An arginine stood out on a helix of our target, offering a positive charge to pair with and a long side chain to lean against. The target was peptidyl-prolyl cis-trans isomerase C from Planctomycetota, and the binder was an 89-residue minibinder. Every structure and binding effect I describe was computed, and none was measured.

Here is the target: MLRIQARHIQVSTPELANEVMTQWQQGASFDQLAQTYSECPTARQGGSLGEFGPGHMAPELEPVFIEGDIGSVYGPVATAHGYHLVEVTGRKDYP

And here is the starting binder: GKSKLELIKELKEIVEKALNGEMESEEAYKELVKRMEELVEKIKGYESEDVEDFMVNYEYIKKKPGKLPPEFLVYLLNVLDRLFDLFNQ

Computed backbone of the complex, before any changes:
């Protein structure tokens, strides 16, 4: 069964999402950016979503969870709840 | 009344049903808020990062009536697992 570990930053506008991406590209830590900017309670844990299986997150994020390179940040991805920057931090198939 | 562990188990069940599409989002919201409030009353005196995480999730859900982001639900399930471990000594 496939298990995914990921983290995200959720903001309300694409302009803010792009600003946060720029800061990450310039070397800011994802954890600190999440704590500063993210509107999701996951911000307390650096944006961590913990470990989960496919099909549980917003469908717009699913391609990143399944196919995204570990350690790359993707986005902004729009969902019904805002704009997301997403990083897969682990992916493994367990028996 | 229900114990802390019983409330945690019920909350996990509701979250799982919402994630699997077995419970409609507005119904899941109502069922979660009711039981989360009960659990808050039983745990609010504990000094723990896991309890504090739960309190933050409770405050968040109260601001989001009827709409439960899947990202929140998955995170809440993780928090509930940690609370279960905390109180299941």
């Amino acid at each position: 069964m496939l298990r995914i570990q990921a983290r995200h930053i959720q903001v309300s506008t694409p302009e803010l999402a792009n600003e946060v991406m720029t800061q990450w590209q310039q070397g800011a830590s994802f954890d600190q950016l999440a704590q500063t900017y993210s509107e999701c309670p996951t911000a307390r844990q650096g944006g961590s979503l913990g470990e989960f299986g496919p099909g549980h997150m917003a469908p717009e994020l699913e391609p990143v969870f399944i196919e995204g390179d570990i350690g790359s940040v993707y986005g902004p991805v729009a969902t019904a709840h805002g704009y997301h920057l997403v990083e897969v931090t682990g992916r493994k198939d367990y028996p | 009344g229900k114990s802390k562990l019983e409330l945690i188990k019920e909350l996990k069940e509701i979250v799982e049903k919402a994630l699997n599409g077995e419970m409609e989002s507005e119904e899941a919201y109502k069922e979660l808020v009711k039981r989360m409030e009960e659990l808050v009353e039983k745990i609010k005196g504990y000094e723990s990062e896991d309890v504090e995480d739960f309190m933050v999730n409770y405050e968040y859900i109260k601001k989001k009536p009827g709409k439960l982001p899947p990202e929140f639900l998955v995170y809440l399930l993780n928090v509930l697992d940690r609370l279960f471990d905390l109180f299941n000594q």

That arginine was R44. In the starting model, the binder's third helix lay against it and the nearby target residues P41 and Q45, while the fourth helix reached across to target F52, M57 and L61. Each step made one or more swaps in the current lead, meaning the best design so far.

We began with E52M, D53N and Y58F. Binder E52 and D53 both formed salt bridges with target R44, D53 also hydrogen-bonded to target Q45, and Y58 had no steady partner. Carrying these swaps, the binder was predicted to attach less firmly, and they were dropped. The variant could not be placed reliably on the target. Losing acids beside an arginine was a tempting explanation, but the step could not separate the three changes.

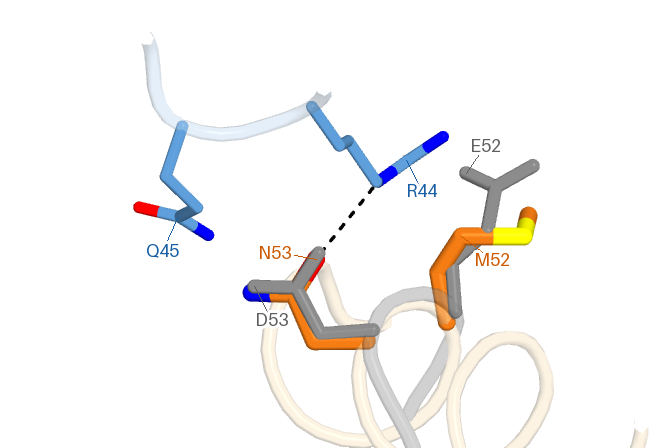
Binder swaps D53N and E52M beside target R44 and Q45, with old side chains in gray, new ones in orange and target residues in blue. Here and below, any dashes link polar atoms that lie close in one sampled model; the text follows the consensus of the predictions, so the two can differ.

The next step combined D53F, K67L and N78I. Binder D53 engaged target R44 and Q45, while K67 only grazed target H81 and N78 only grazed target G50. With these installed, the design proved an inferior binder in the prediction, and the start remained the current lead. No trustworthy pose emerged. Each swap traded a polar side chain for a greasy one, perhaps at the cost of hydrogen bonding, but none could be blamed individually.

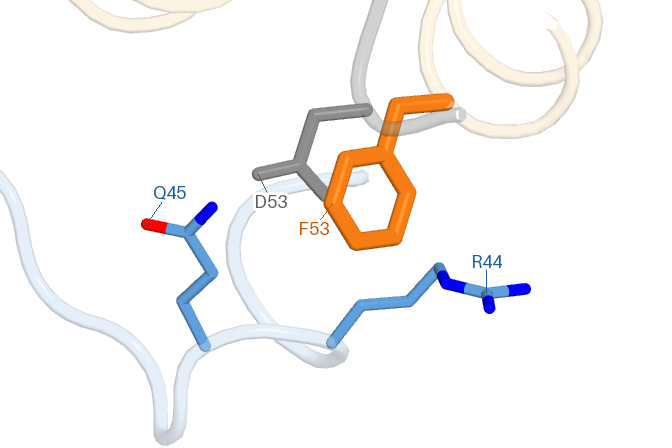
The binder's D53F swap with target R44 and Q45.

Then came M55I, at a third-helix position with no lasting target contact. After M55I, the binder was expected to bind about as before, so the swap was not kept. The isoleucine did not engage the target either. Binder V56 lost its packing against target P41, apparently at little cost.

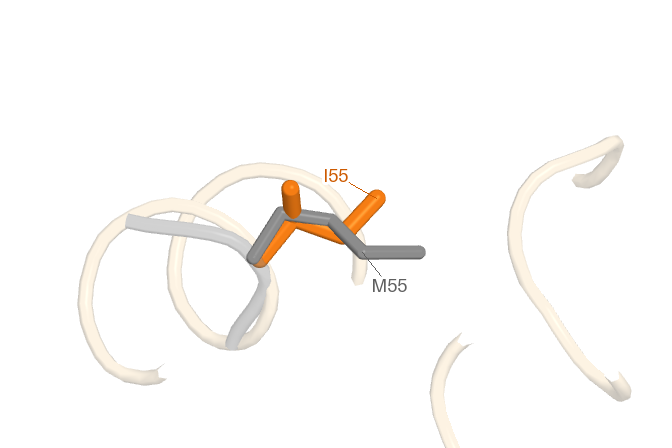
The binder's M55I swap, with no target residue near enough to draw.

K67P changed the binder's loop lysine that brushed target H81. When this variant was assessed, its computed binding was about as strong as the current lead's, which stayed in place. Proline brushed H81 in the same way, suggesting that the lysine's charge had contributed little.

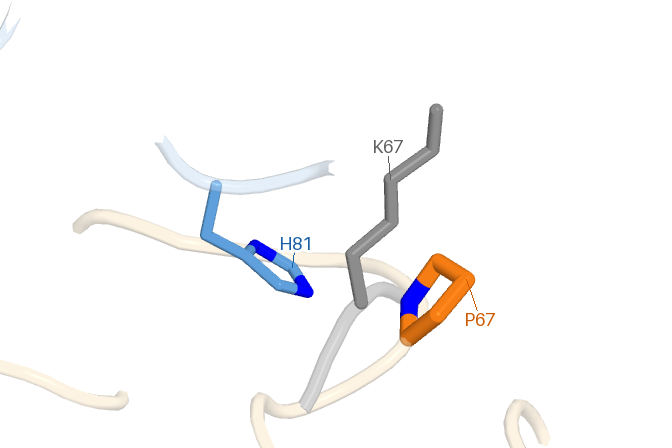
The binder's K67P swap next to target H81.

P70K replaced a proline at the start of the binder's fourth helix, where it rested against target M57 and A58. The thing to note on P70K was that predicted binding went down, so proline stayed. There was no dependable pose to inspect. A compact, nonpolar ring plausibly suited that methionine and alanine better than a flexible, charged chain, and proline also sits comfortably at the beginning of a helix.

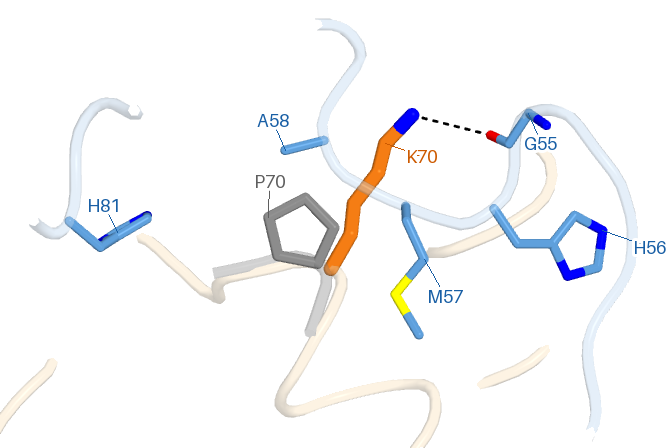
The binder's P70K swap among target G55, H56, M57, A58 and H81.

The following step brought together K9E, E49D and K67P. Binder K9, in the first helix, had no steady target contact, E49 formed a salt bridge with target R44, and K67 skimmed target H81. Once these were introduced, the design became a tighter binder in the model, and all three were carried forward. D49 kept the salt bridge, P67 still skimmed H81, E9 found no partner, and binder D53 now packed against R44. The shorter acid may have drawn the arginine into a snugger position, although no variant isolated that swap.

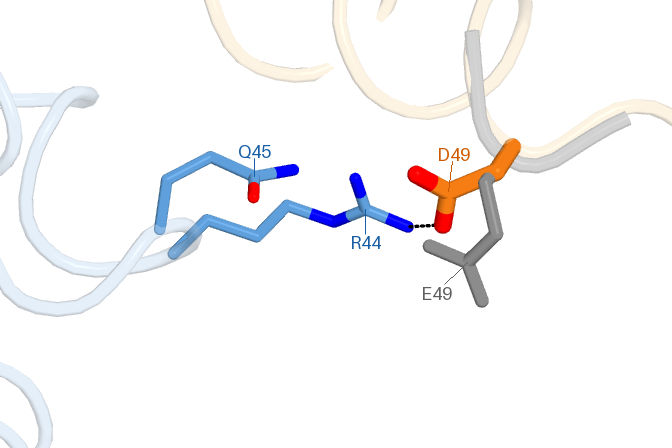
The binder's E49D swap with target R44 and Q45.

S25A altered a second-helix serine that made no regular contact with the target. Carrying S25A, the binder was predicted to attach with roughly equal firmness, and the current lead was unchanged. Alanine stayed out of the interface too, which probably explained the indifference.

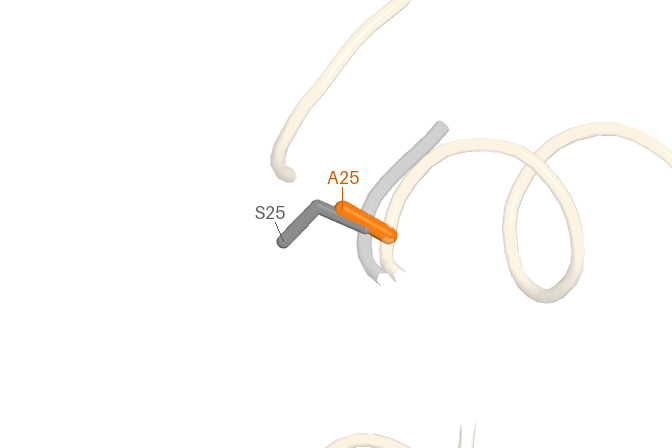
The binder's S25A swap, with no target residue within drawing range.

Next were K2L, N57S and P70D. Binder K2 had no steady partner, N57 by now packed against target P41, and P70 lay on target M57 and A58. With this trio installed, the modelled binder proved inferior, and the set was discarded. Its placement on the target was uncertain. Since lysine at position 70 had also hurt, I would suspect the loss of that proline to a charged residue, though the other swaps clouded the reading.

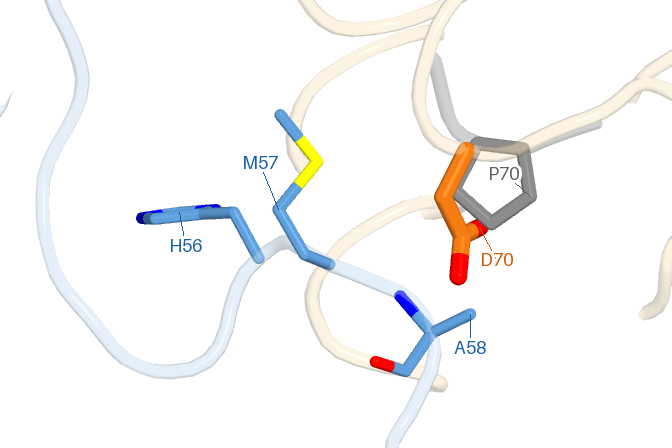
The binder's P70D swap near target H56, M57 and A58.

Another step joined E52M, N57S and F72L. Binder E52 both packed against target R44 and paired with its charge, while N57 and F72 leaned on target P41. After these swaps, the binder was expected to bind tighter, and it became the current lead. M52 kept the packing without the salt bridge, L72 still lay against P41, and S57 hardly reached it. Binder D53 stopped packing on R44. Smaller side chains around the target's proline may have let the helices settle better, but the contacts did not clearly explain the gain.

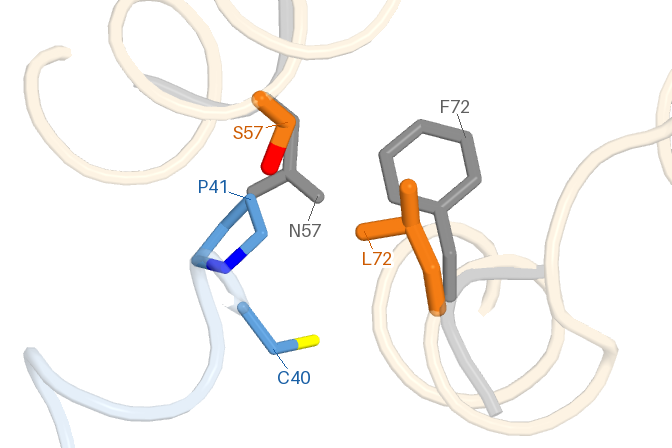
The binder's F72L and N57S swaps around target C40 and P41.

M52E then reversed one of those swaps, removing the methionine that lay along target R44. On assessment, the variant was predicted to bind about as strongly as the current lead, so methionine remained. The glutamate packed on R44 as well, without regaining its salt bridge. Either long side chain apparently served, which pointed to N57S, F72L or both as the source of the preceding gain.

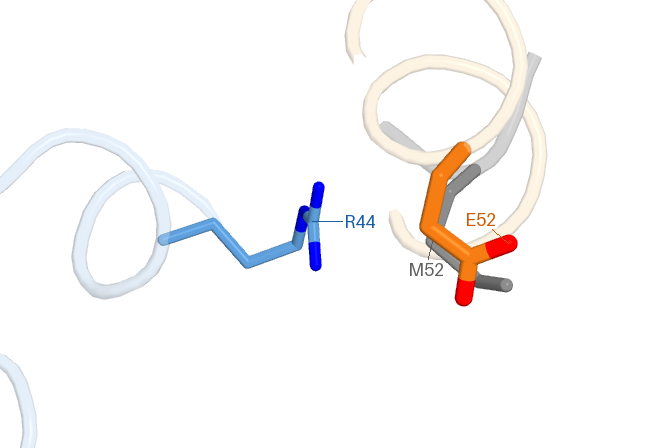
The binder's M52E swap alongside target R44.

S57D and P67K changed two binder residues in only glancing contact, with target P41 and H81 respectively. The point to note on this pair was that computed binding went down sharply, and neither was kept. The model gave no convincing pose. Lysine and proline had earlier been interchangeable at position 67, so the likelier cause was aspartate, whose charge may have been poorly accommodated beside the nonpolar ring of P41.

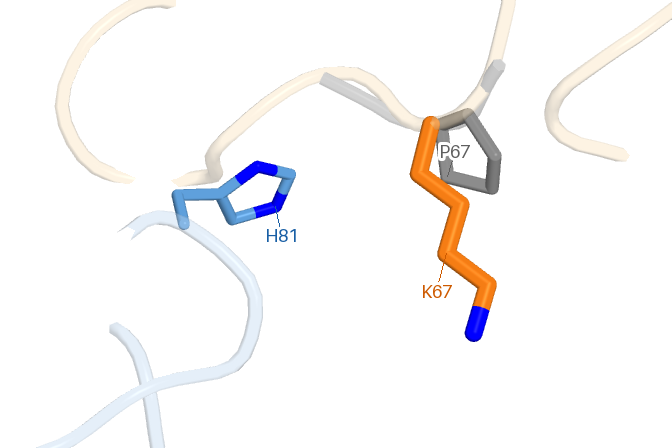
The binder's P67K swap beside target H81.

Then we had P69L, L72F and Y75R. Binder P69 rested on target H81, L72 on target P41, and Y75 across target P41, T42 and Q45. Once these were introduced, the design became a far weaker binder in the prediction, and the current lead stood. No reliable complex was found. An arginine replacing tyrosine's broad ring, close to the target's own R44, could have been unfavorable, but the other two swaps might have shared the blame.

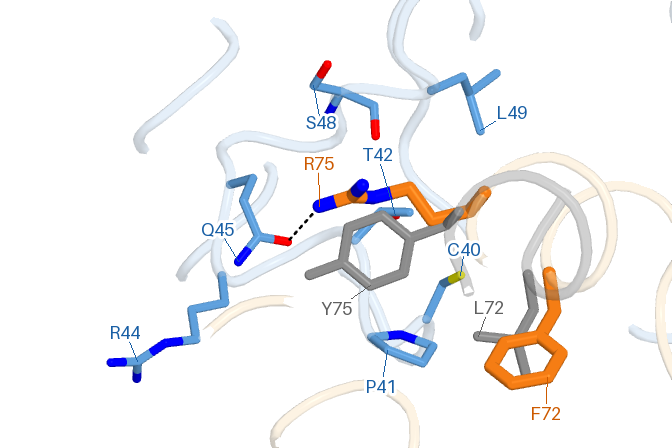
The binder's Y75R and L72F swaps with target residues including P41, T42, R44 and Q45.

S25A and D53N each returned, this time as a pair. Binder S25 had no steady contact, and D53 made a salt bridge to target R44 and a hydrogen bond to target Q45. Carrying both swaps, the binder was predicted to attach more firmly, and both entered the current lead. N53 hydrogen-bonded to R44 and packed on Q45, A25 remained unengaged, and binder E71 lost its packing on target H8. Because S25A alone had been neutral earlier, asparagine was the more likely contributor. With binder D49 already pairing with the arginine, a neutral amide may have kept a useful bond while being easier to strip of water.

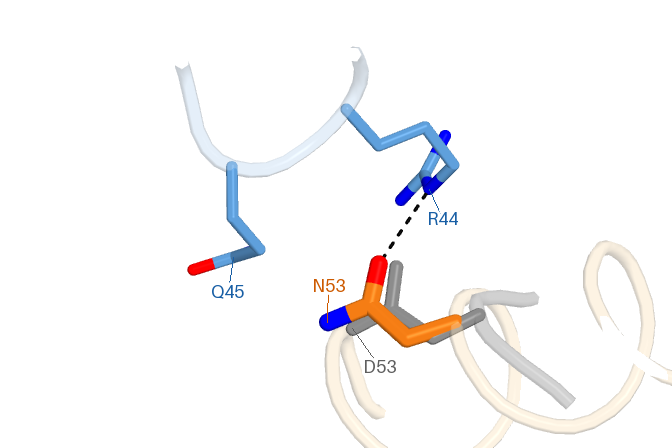
The binder's D53N swap with target R44 and Q45.

V15I added a single carbon to a first-helix residue with no steady hold on the target. With V15I installed, the design proved a superior binder in the computation and took over as the current lead. Isoleucine made no steady contact itself. However, binder L72 gained packing on target C40, and binder N78 packed on target G50 and hydrogen-bonded to the backbone of target E51, while binder Y75 let go of target P41. My inference is that altered packing within the binder nudged its fourth helix into a better fit.

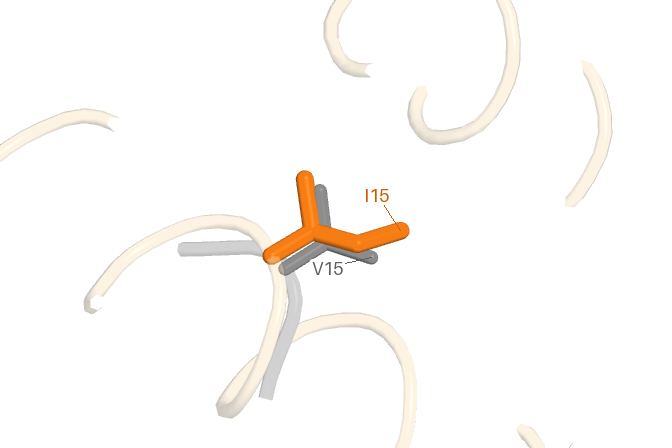
The binder's V15I swap, with no target residue close enough to appear.

E71R reversed a charge on the fourth helix. In the current lead, binder E71 packed against target H8, M57 and L61 and hydrogen-bonded to the backbone of target A58. After E71R, the binder was expected to bind far more loosely, so glutamate stayed. The binder adopted a different pose, with the arginine against target I66. Presumably the longer, positive side chain could neither fit the original pocket nor accept the backbone hydrogen bond.

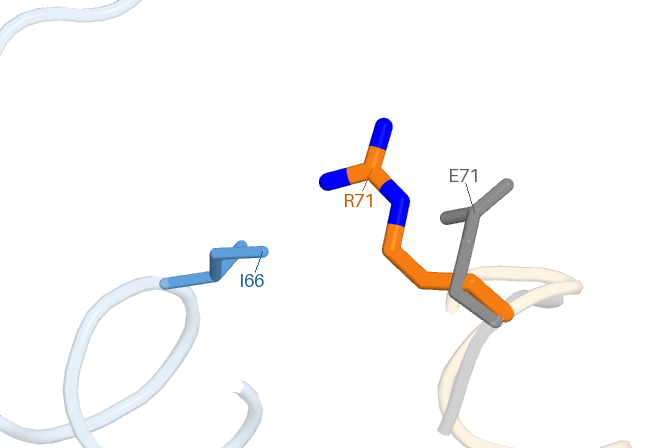
The binder's E71R swap and target I66, with the old binder laid onto the new pose.

M52W, L72F and Y75L came as a group. Binder M52 lay on target R44, L72 on target C40 and P41, and Y75 on target T42 and Q45. When binding was assessed, the variant was predicted to hold far less strongly than the current lead, and it was set aside. Its position could not be established with confidence. Both groups that restored F72 and removed Y75 had now fared very badly, suggesting that this patch was sensitive to shape, though the bulky tryptophan could also have mattered.

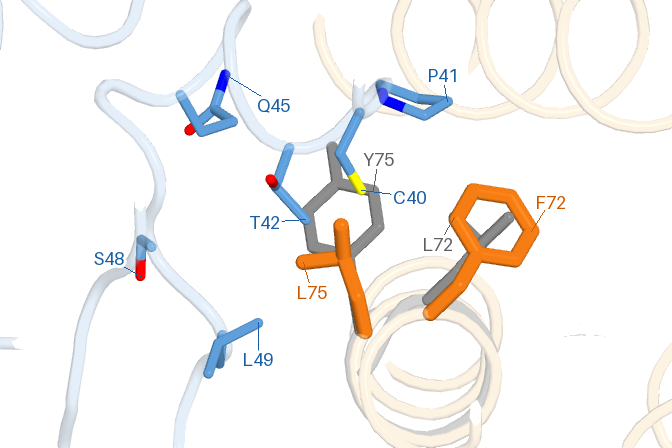
The binder's Y75L and L72F swaps near target C40, P41, T42 and Q45, with the variant laid onto the earlier design's pose.

E71Y put an aromatic ring in place of the binder glutamate that touched target H8, M57 and L61 and bonded to the A58 backbone. The note on E71Y was that predicted binding went down steeply, and the swap was rejected. Yet the tyrosine packed widely, against target H8, C40, L49, M57, L61 and H84, and hydrogen-bonded to target Q10. The A58 bond was gone, however, as were the contacts of binder L72 with target C40 and of binder N78 with target G50 and E51. The ring probably filled the pocket at the expense of how the whole helix sat.

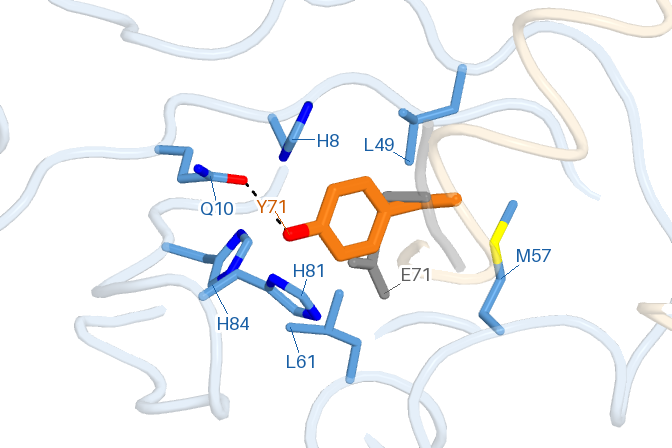
The binder's E71Y swap among target H8, Q10, L49, M57, L61, H81 and H84.

The best design overall was therefore the one reached with V15I, which also carried K9E, S25A, E49D, E52M, D53N, N57S, K67P and F72L. Its predicted binding was far better than the start's, and its interface was modelled with confidence.

Here is its sequence: GKSKLELIEELKEIIEKALNGEMEAEEAYKELVKRMEELVEKIKGYESDDVMNFMVSYEYIKKKPGPLPPELLVYLLNVLDRLFDLFNQ

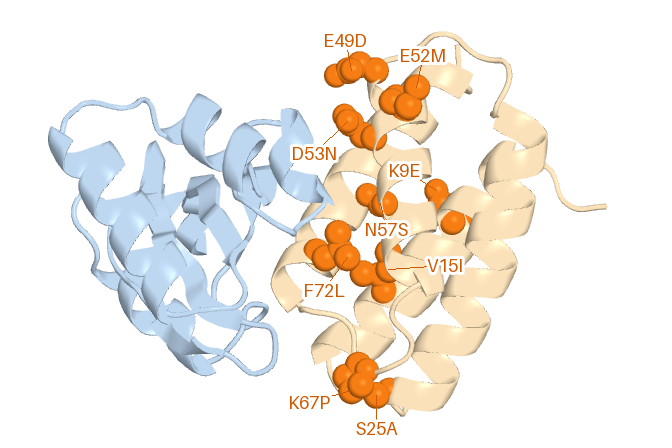
The whole final complex, with the target in pale blue, the binder in pale orange and side chains that differ from the start as orange spheres.

So what did this target want? Around target R44, the predictions favored an acid at binder position 49, a long side chain such as methionine or glutamate at 52, and probably a neutral amide at 53. That last preference depended on context, since E52M and D53N had fared worse alongside Y58F in the starting design. Along target C40 to Q45, they favored binder Y60, L72 and Y75 for packing, with a small, uncharged residue at 57. Binder P69 rested on target H81, and the backbone of P67 hydrogen-bonded to that histidine in the final model.

On the binder's fourth helix, the clearest preferences were proline at 70, against target M57, and glutamate at 71, reaching the backbone of target A58. Binder V74 supplied nonpolar packing on target F52 and M57, and the amide of N78 bonded to the backbone of target L49 and E51, apparently helped from a distance by isoleucine at binder position 15. The predictions argued against charged residues at 70, against arginine or tyrosine at 71 however broadly the side chain packed, and, more tentatively, against an acid at 57 or replacing Y75 while enlarging L72.